# Reading a nanobody interface on a SPOR domain-containing protein

The binder covered a mostly helical surface of a SPOR domain-containing protein from a termite gut metagenome. One helical stretch presented aromatic, aliphatic and charged side chains and led into a loop. A second carried polar residues followed by a run of hydrophobic ones. The binder was a nanobody of 124 residues.

Target sequence: MLGTRHTGDEVKILKISGYRVQLYAGNNSREAHNYVTTLASKVKELFPDTEVYTFFTPPRWICQAGDFSTIEEAEAMLHQLKSFLLLKDMFIVKEQINVRL

Starting nanobody: QVQLQESGGGLVQTGGSLRLSCKASGRTSSIKAMAWSRQAPGKQREFVASINLSDGTTYYSGSVKGRFTVSRDNAKETVYLQMNDLKPEDSAVYYCAALVIEDDGPPGDLKIYWGRGTQVTVSS

Modelled complex:
Amino acid sequence: MLGTRHTGDEVKILKISGYRVQLYAGNNSREAHNYVTTLASKVKELFPDTEVYTFFTPPRWICQAGDFSTIEEAEAMLHQLKSFLLLKDMFIVKEQINVRL
Amino acid sequence: QVQLQESGGGLVQTGGSLRLSCKASGRTSSIKAMAWSRQAPGKQREFVASINLSDGTTYYSGSVKGRFTVSRDNAKETVYLQMNDLKPEDSAVYYCAALVIEDDGPPGDLKIYWGRGTQVTVSS
């Protein structure tokens, strides 16, 4: 997982199956890496309570938002992000998500 | 470059209403969406509402849904936030944001421009 948490305490994280919104999948390039970093920053800037993940799954740089236990929550976030960010290729994915206890 | 100016904040009693305005200037044709966020003392800034300027689609946070309405003028240079049934927990500095997407090849640049904010204080 990419990204830094600034909680600085004994936060318990449970990893379960759930959903995220995939915002972008780029190629194996420096430009794609820079773009996912910028995208994650902009999403976090507007939605500070939403976790945003960037990672490399060869051959692609990936950006995903959220940790949703239900598909309905993921769909709500997808519509909100799609409307504001105007990114065309966003979709819901199944992932091992982080649930803060 | 885009500049945003909020106005309409002030002091209001619980249950009251205010209407905030955000006027955009500069390269306003490059703005694709506008949003309102707010920040109360000691809290993280939170999303309030947004509007897509091409189709008028709106979104609201759960805390304000049903009480707040975001809208725009015909020129798409001013967006409004109508705040009804105000509560003390709505007290915050309200910020306008504009999403600018540069269409210079995929993927485009994302930029968010922020206004200076306007204070809303809801008294008991």

Residues are numbered sequentially along each chain, without an antibody numbering scheme, and mutations always refer to the binder. Nothing here was made or measured: structures and outcomes alike were computed.

In the starting model, all three of the binder's complementarity-determining regions (CDRs) met the target around Phe84, Leu85 and Leu86. CDR2 also reached target His79 and Gln80, and CDR3 reached Tyr35, Lys42 and Glu45. From the framework, binder Arg45 and Trp114 formed hydrogen bonds to target Glu45, while binder Gln44 and Phe47 lay against the adjoining loop.

## Variant 1: I112K

Binder Ile112, in CDR3, rested against target Lys42 and Glu45. Carrying I112K, the binder was predicted to interact far more weakly than the starting design, which remained the best so far.

The variant could not be placed reliably on the target. A salt bridge to Glu45 might have seemed possible, but lysine probably sacrificed nonpolar packing and brought a positive charge close to Lys42.

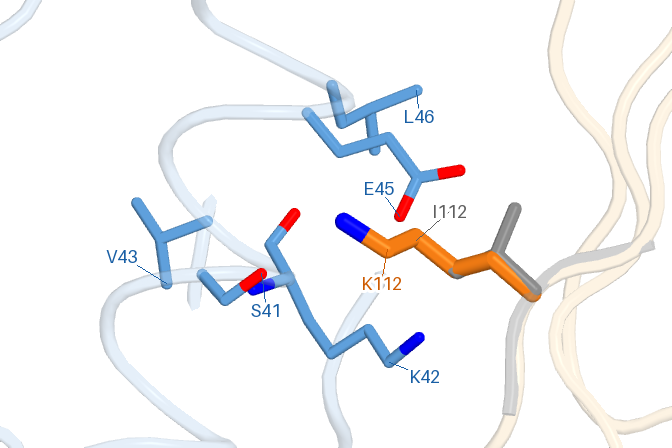
I112K is overlaid on the earlier pose near target Lys42, Glu45 and Leu46, with the old side chain gray, the new one orange and target residues blue, as in all close-ups. These views use one predicted model apiece and draw its polar contacts as dashes; the description keeps to bonds found in a majority of the models.

## Variant 2: G105P + P106T + G108M

In CDR3, Gly105 and Pro106 had no lasting contact with the target, and Gly108 only grazed target Tyr35. With G105P + P106T + G108M, the starting design was predicted to be outperformed, and all three mutations were carried forward.

Met108 lay against Tyr35, while Pro105 and Thr106 made no regular contact. Target Leu46 lost binder Phe47 as a partner and gained Ile112. Methionine suits an aromatic face, and replacing glycines may have stiffened the loop, but no single mutation could be credited.

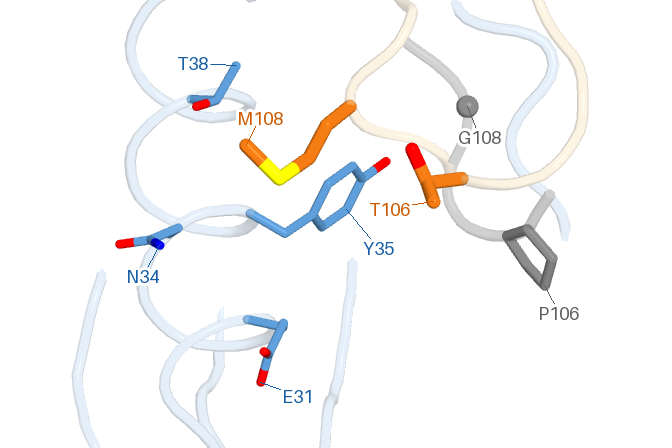
G108M and P106T are shown near target Glu31, Asn34, Tyr35 and Thr38, with the old binder overlaid on the new pose.

## Variant 3: A33S

Binder Ala33, in CDR1, sat against target Phe84. The modelled grip of the A33S variant tightened, making it the best design so far.

Ser33 formed a hydrogen bond to the backbone of Phe84 and touched target Leu86. Binder Ser50 gained a hydrogen bond to target Ser83, binder Phe47 reached Phe84, and binder Gln44 moved from target Pro48 to Asp49. Binder Lys32 and Pro107 let go of Leu86 and Tyr35, respectively. A small hydroxyl probably suited this spot because it could satisfy a backbone polar group without crowding the hydrophobic side chains.

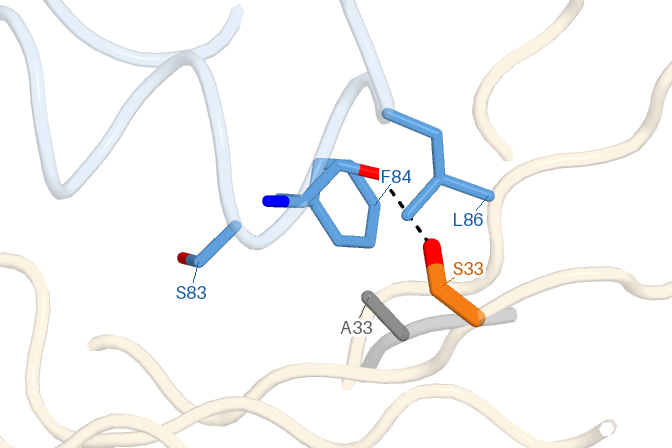
A33S is shown beside target Ser83, Phe84 and Leu86.

## Variant 4: L110T

Binder Leu110, in CDR3, leaned on target Tyr35 and Lys42. As a result of L110T, much predicted affinity was lost, and the mutation was dropped.

Thr110 hydrogen-bonded to Lys42 through both backbone and side chain, but no longer covered Tyr35. Binder Ser33 also lost its bond to the Phe84 backbone and its contact with Leu86. Exposed hydrogen bonds compete with water, so the new ones probably did not repay the lost packing.

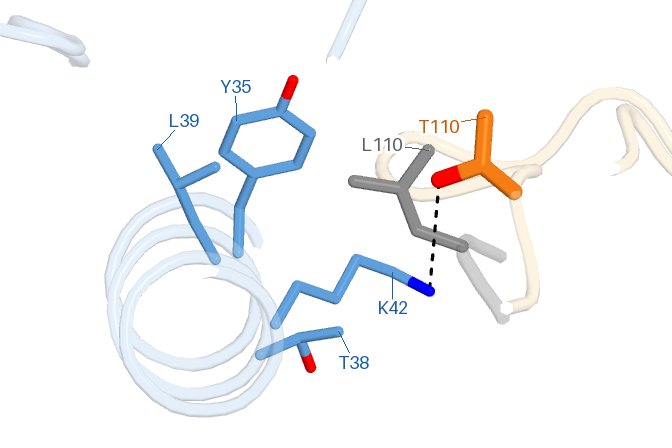
L110T is shown with target Tyr35, Thr38, Leu39 and Lys42.

## Variant 5: L99Y

Binder Leu99, in CDR3, nestled against target Phe84, Leu85 and Leu86. Following L99Y, the complex showed severely impaired binding in the prediction, and leucine was retained.

No dependable binding arrangement emerged. Tyrosine is longer, more rigid and tipped with a hydroxyl, and it probably could not fit the nonpolar space that leucine filled.

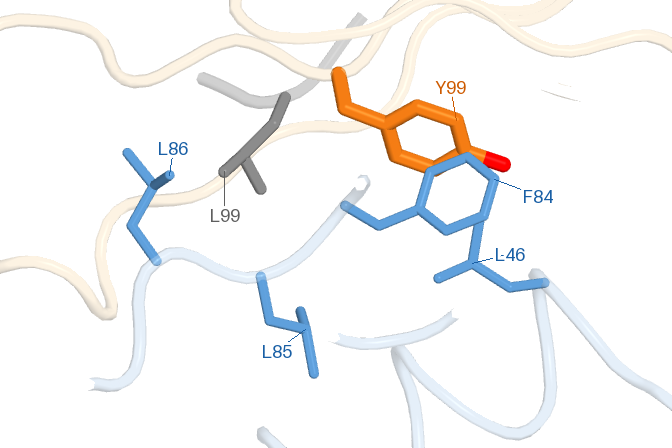
L99Y is shown among target Leu46, Phe84, Leu85 and Leu86.

## Variant 6: S50R

Binder Ser50, in CDR2, held a hydrogen bond to target Ser83. Carrying S50R, the binder had a far weaker predicted interaction than the best design so far, and the variant was discarded.

Its position on the target was uncertain. A bond between two serines implies a close approach, which probably left too little room for a long, charged side chain.

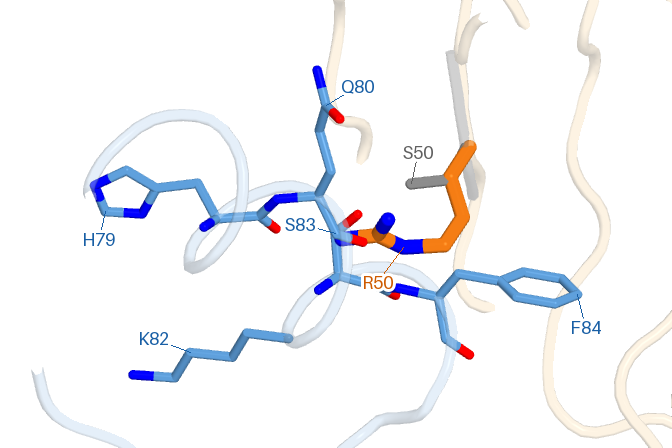
S50R is overlaid on the earlier pose near target Gln80, Lys82, Ser83 and Phe84.

## Variant 7: I112R

Binder Ile112 by now contacted target Lys42, Leu46 and Phe84. Against I112R, the best design so far was predicted to remain much the better binder, so isoleucine stayed.

As with lysine, the model settled on no trustworthy placement. Both results suggested that a positive charge was poorly suited to this largely nonpolar site beside Lys42.

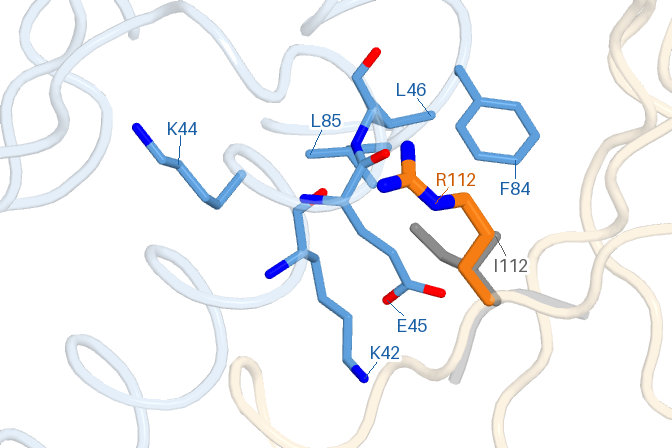
I112R is overlaid on the earlier pose near target Lys42, Glu45, Leu46 and Phe84.

## Variant 8: M34A

Binder Met34, in CDR1, only brushed target Phe84. The computed grip of the M34A variant tightened, and it became the best design so far.

Ala34 was just as marginal a contact, but neighbouring Ser33 now also pressed against Phe84. This position usually points into a nanobody's core, so the effect may have been indirect, with a smaller side chain letting CDR1 settle differently.

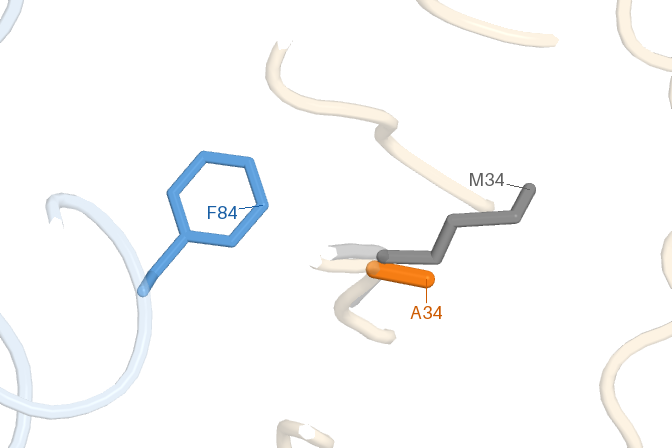
M34A is shown with target Phe84.

## Variant 9: S50R

S50R was tried again with Ala34 present, where binder Ser50 still bonded to target Ser83. Predicted affinity fell sharply as a result, and serine was kept.

Once more the binder had no reliable placement. Shrinking residue 34 had apparently made no room for arginine.

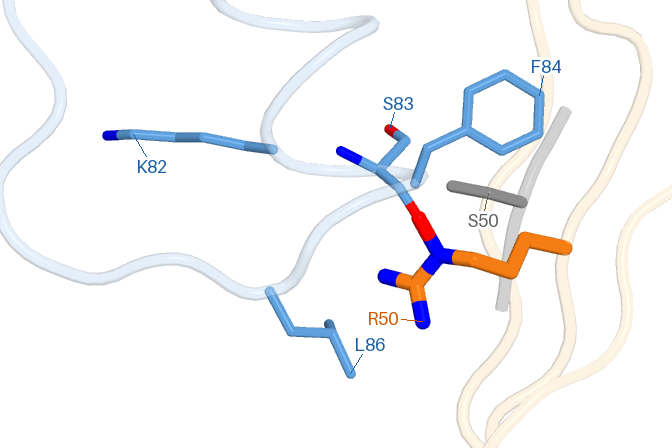
S50R is shown with target Lys82, Ser83, Phe84 and Leu86.

## Variant 10: M108Q + L110T + K111D

These CDR3 residues now made only light contact with the target: Met108 with Tyr35, Leu110 with Tyr35, Thr38, Leu39 and Lys42, and Lys111 with Lys42. Following M108Q + L110T + K111D, the modelled complex showed impaired binding, and the set was dropped.

Gln108 made no lasting contact, Thr110 formed a hydrogen bond to Lys42 through its backbone, and Asp111 merely skimmed Lys42 despite the opposite charge. Binder Phe47 lost target Phe84. Reduced nonpolar cover on the helix was a plausible cause, though this variant could not separate the mutations.

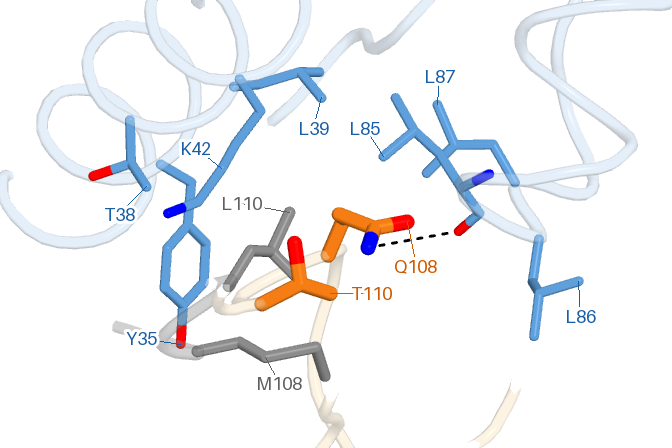
L110T and M108Q are shown with target residues including Tyr35, Thr38, Leu39 and Lys42.

## Variant 11: S33T + T57S + D103G

Binder Ser33 bonded to the backbone of target Phe84 and touched both Phe84 and Leu86, whereas Thr57 in CDR2 and Asp103 in CDR3 had no regular partners. Carrying S33T + T57S + D103G, the binder was expected to interact far more weakly than the best design so far, which stood.

Thr33 kept its hold on Phe84 but lost Leu86, as did binder Leu99, although Ile101 now reached it. Ser57 bonded to target Ser83 while Ser50 ceased to, and Gly103 made no contact. The extra methyl at 33 may have disturbed a close fit, or glycine may have loosened CDR3, but neither was tested alone.

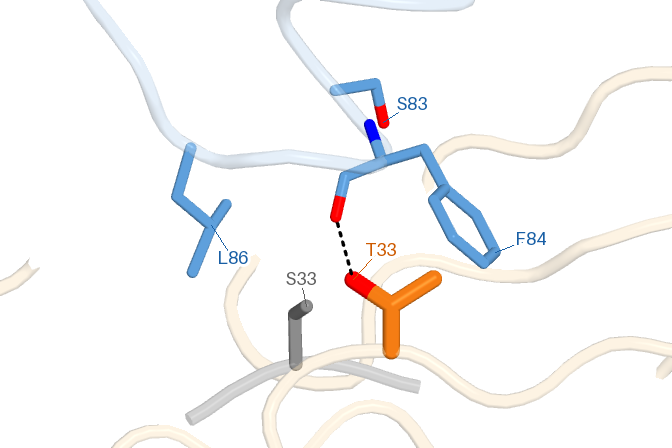
S33T is shown beside target Ser83, Phe84 and Leu86.

## Variant 12: A34V + Y59L + L110V

Binder Ala34 grazed target Phe84, Tyr59 in CDR2 lay across target His79, Gln80 and Ser83, and Leu110 lightly touched the helix from Tyr35 to Lys42. Compared with A34V + Y59L + L110V, the best design so far was predicted to be by far the better binder, and it was retained.

Val34 lost touch with the target, Leu59 kept His79 and Gln80 but not Ser83, and Val110 was left with a backbone hydrogen bond to Lys42. Binder Ile112 also lost Phe84. The shorter side chains at 59 and 110 probably covered less surface, although their shares of the loss, and that of Val34, were unknown.

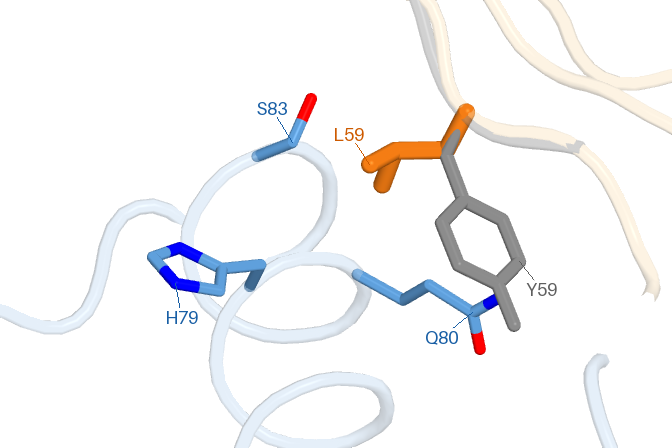
Y59L is shown against target His79, Gln80 and Ser83, with the old binder overlaid on the new pose.

## Variant 13: D109N

Binder Asp109, in CDR3, had no persistent contact with the target. The predicted grip of the D109N variant loosened, so aspartate stayed.

Asn109 made no contact either, while binder Phe47 lost target Phe84. The local contacts did not explain the result; the charge may have mattered for the shape of the loop.

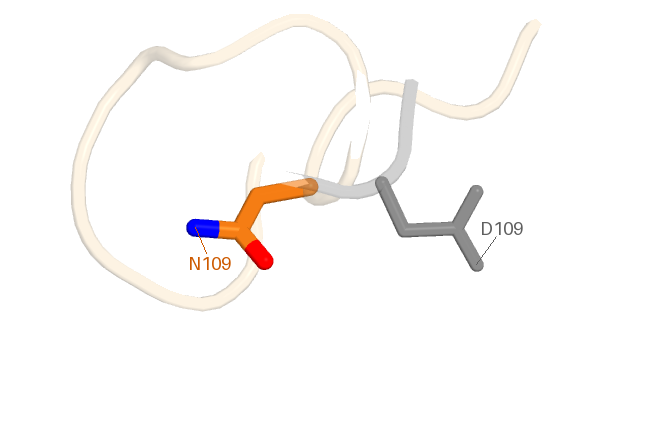
D109N is shown, with no target residue close enough to be drawn.

## Variant 14: L110T

L110T was next tried alone with Ala34 present, where binder Leu110 skimmed target Tyr35, Thr38, Leu39 and Lys42. As a result, computed affinity was lost, though less severely than in variant 4, and leucine was kept.

Thr110 made the backbone hydrogen bond to Lys42, and nothing changed elsewhere in the contacts. This mutation could therefore have accounted for the decline in variant 10. Every variant with threonine or valine here was predicted to bind less well, suggesting that leucine's reach mattered even when its contacts were light.

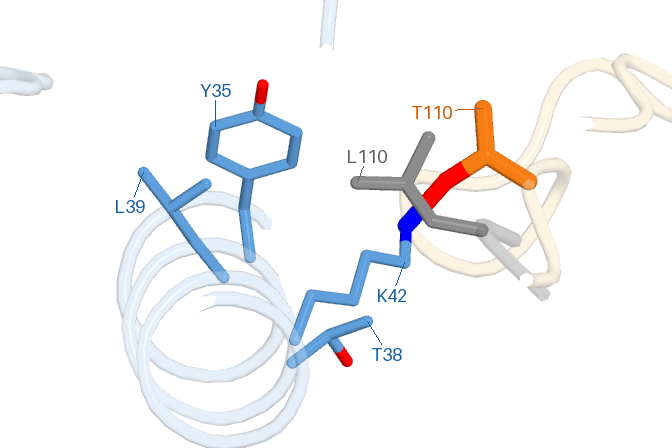
L110T is shown with target Tyr35, Thr38, Leu39 and Lys42.

## Variant 15: S54N

Binder Ser54, in CDR2, had no regular target partner. Following S54N, the complex showed essentially unchanged predicted binding, and the mutation was not adopted.

Asn54 also stayed clear of the target. Target Phe84 gained a contact with binder Ala97 and lost its packing with Ser33. One small polar residue probably served as well as another away from the interface.

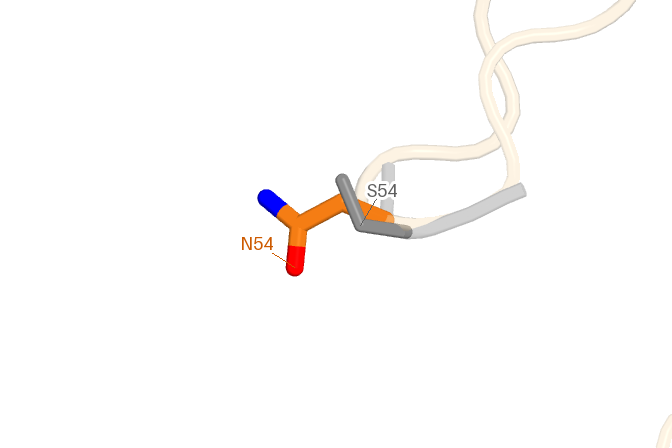
S54N is shown, with no target residue near enough to appear.

## Variant 16: S50F + Y59R + T106N

Binder Ser50 bonded to target Ser83, Tyr59 covered target His79, Gln80 and Ser83, and Thr106 brushed target Glu31. Carrying S50F + Y59R + T106N, the binder was predicted to interact far more weakly than the best design so far, and the mutations were discarded.

The binder shifted on the target. Phe50 met Ser83 and Phe84, Arg59 touched Gln80 and bonded to His79, and Asn106 grazed Tyr35. CDR3 picked up target Thr38, Leu86 and Leu87, but binder Ser33 lost its hold on both Phe84 and Leu86. Bulk at position 50 may have displaced the binder, consistent with S50R, though the mutations were not separated.

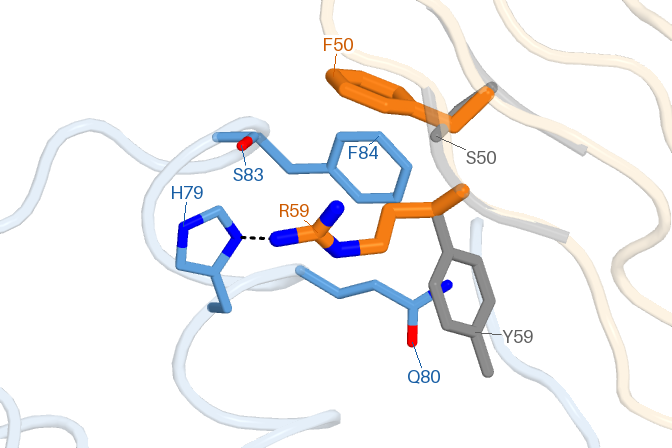
Y59R and S50F are shown near target His79, Gln80, Ser83 and Phe84, with the old binder overlaid on the new pose.

## The resulting design

The best design overall was variant 8, which carried A33S + M34A + G105P + P106T + G108M. It was predicted to bind far better than the starting nanobody, with a confidently modelled interface.

Final nanobody: QVQLQESGGGLVQTGGSLRLSCKASGRTSSIKSAAWSRQAPGKQREFVASINLSDGTTYYSGSVKGRFTVSRDNAKETVYLQMNDLKPEDSAVYYCAALVIEDDPTPMDLKIYWGRGTQVTVSS

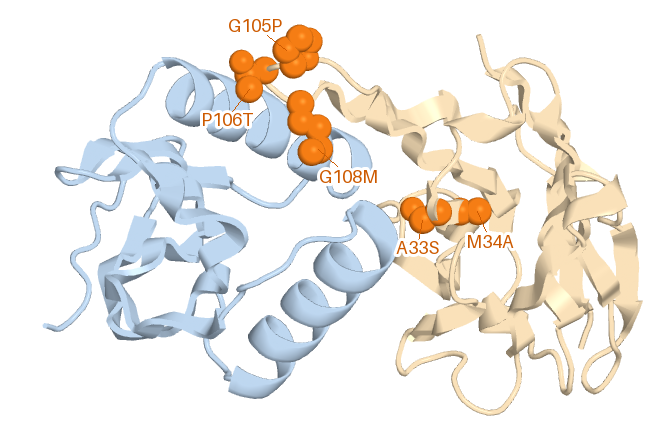
The whole final complex is shown with the target pale blue, the binder pale orange and the side chains that differ from the start as orange spheres.

## What this target wants from a binder

The predictions favored an interface centred on target Phe84, Leu85 and Leu86, met by aliphatic binder residues: Leu99 across all three, and Ile112 spanning Phe84, Leu46 and Lys42. Beside these they favored small side chains, with Ser33 bonding to the Phe84 backbone, Ser50 bonding to target Ser83, and alanine over methionine at binder position 34.

Farther out, they favored keeping Leu110 over the target's Tyr35 helix and Asp109 next to it. Tyr59 covered target His79, Gln80 and Ser83, although it was only ever replaced alongside other mutations. The framework contacts of binder Arg45, Phe47 and Trp114 were present in the final model but were never probed by mutation.

The predictions disfavored a positive charge at binder position 112, tyrosine at 99, bulk at 50 and a shorter side chain at 110. New hydrogen bonds accompanied a predicted gain when the surrounding fit was preserved, but did not make up for lost nonpolar packing.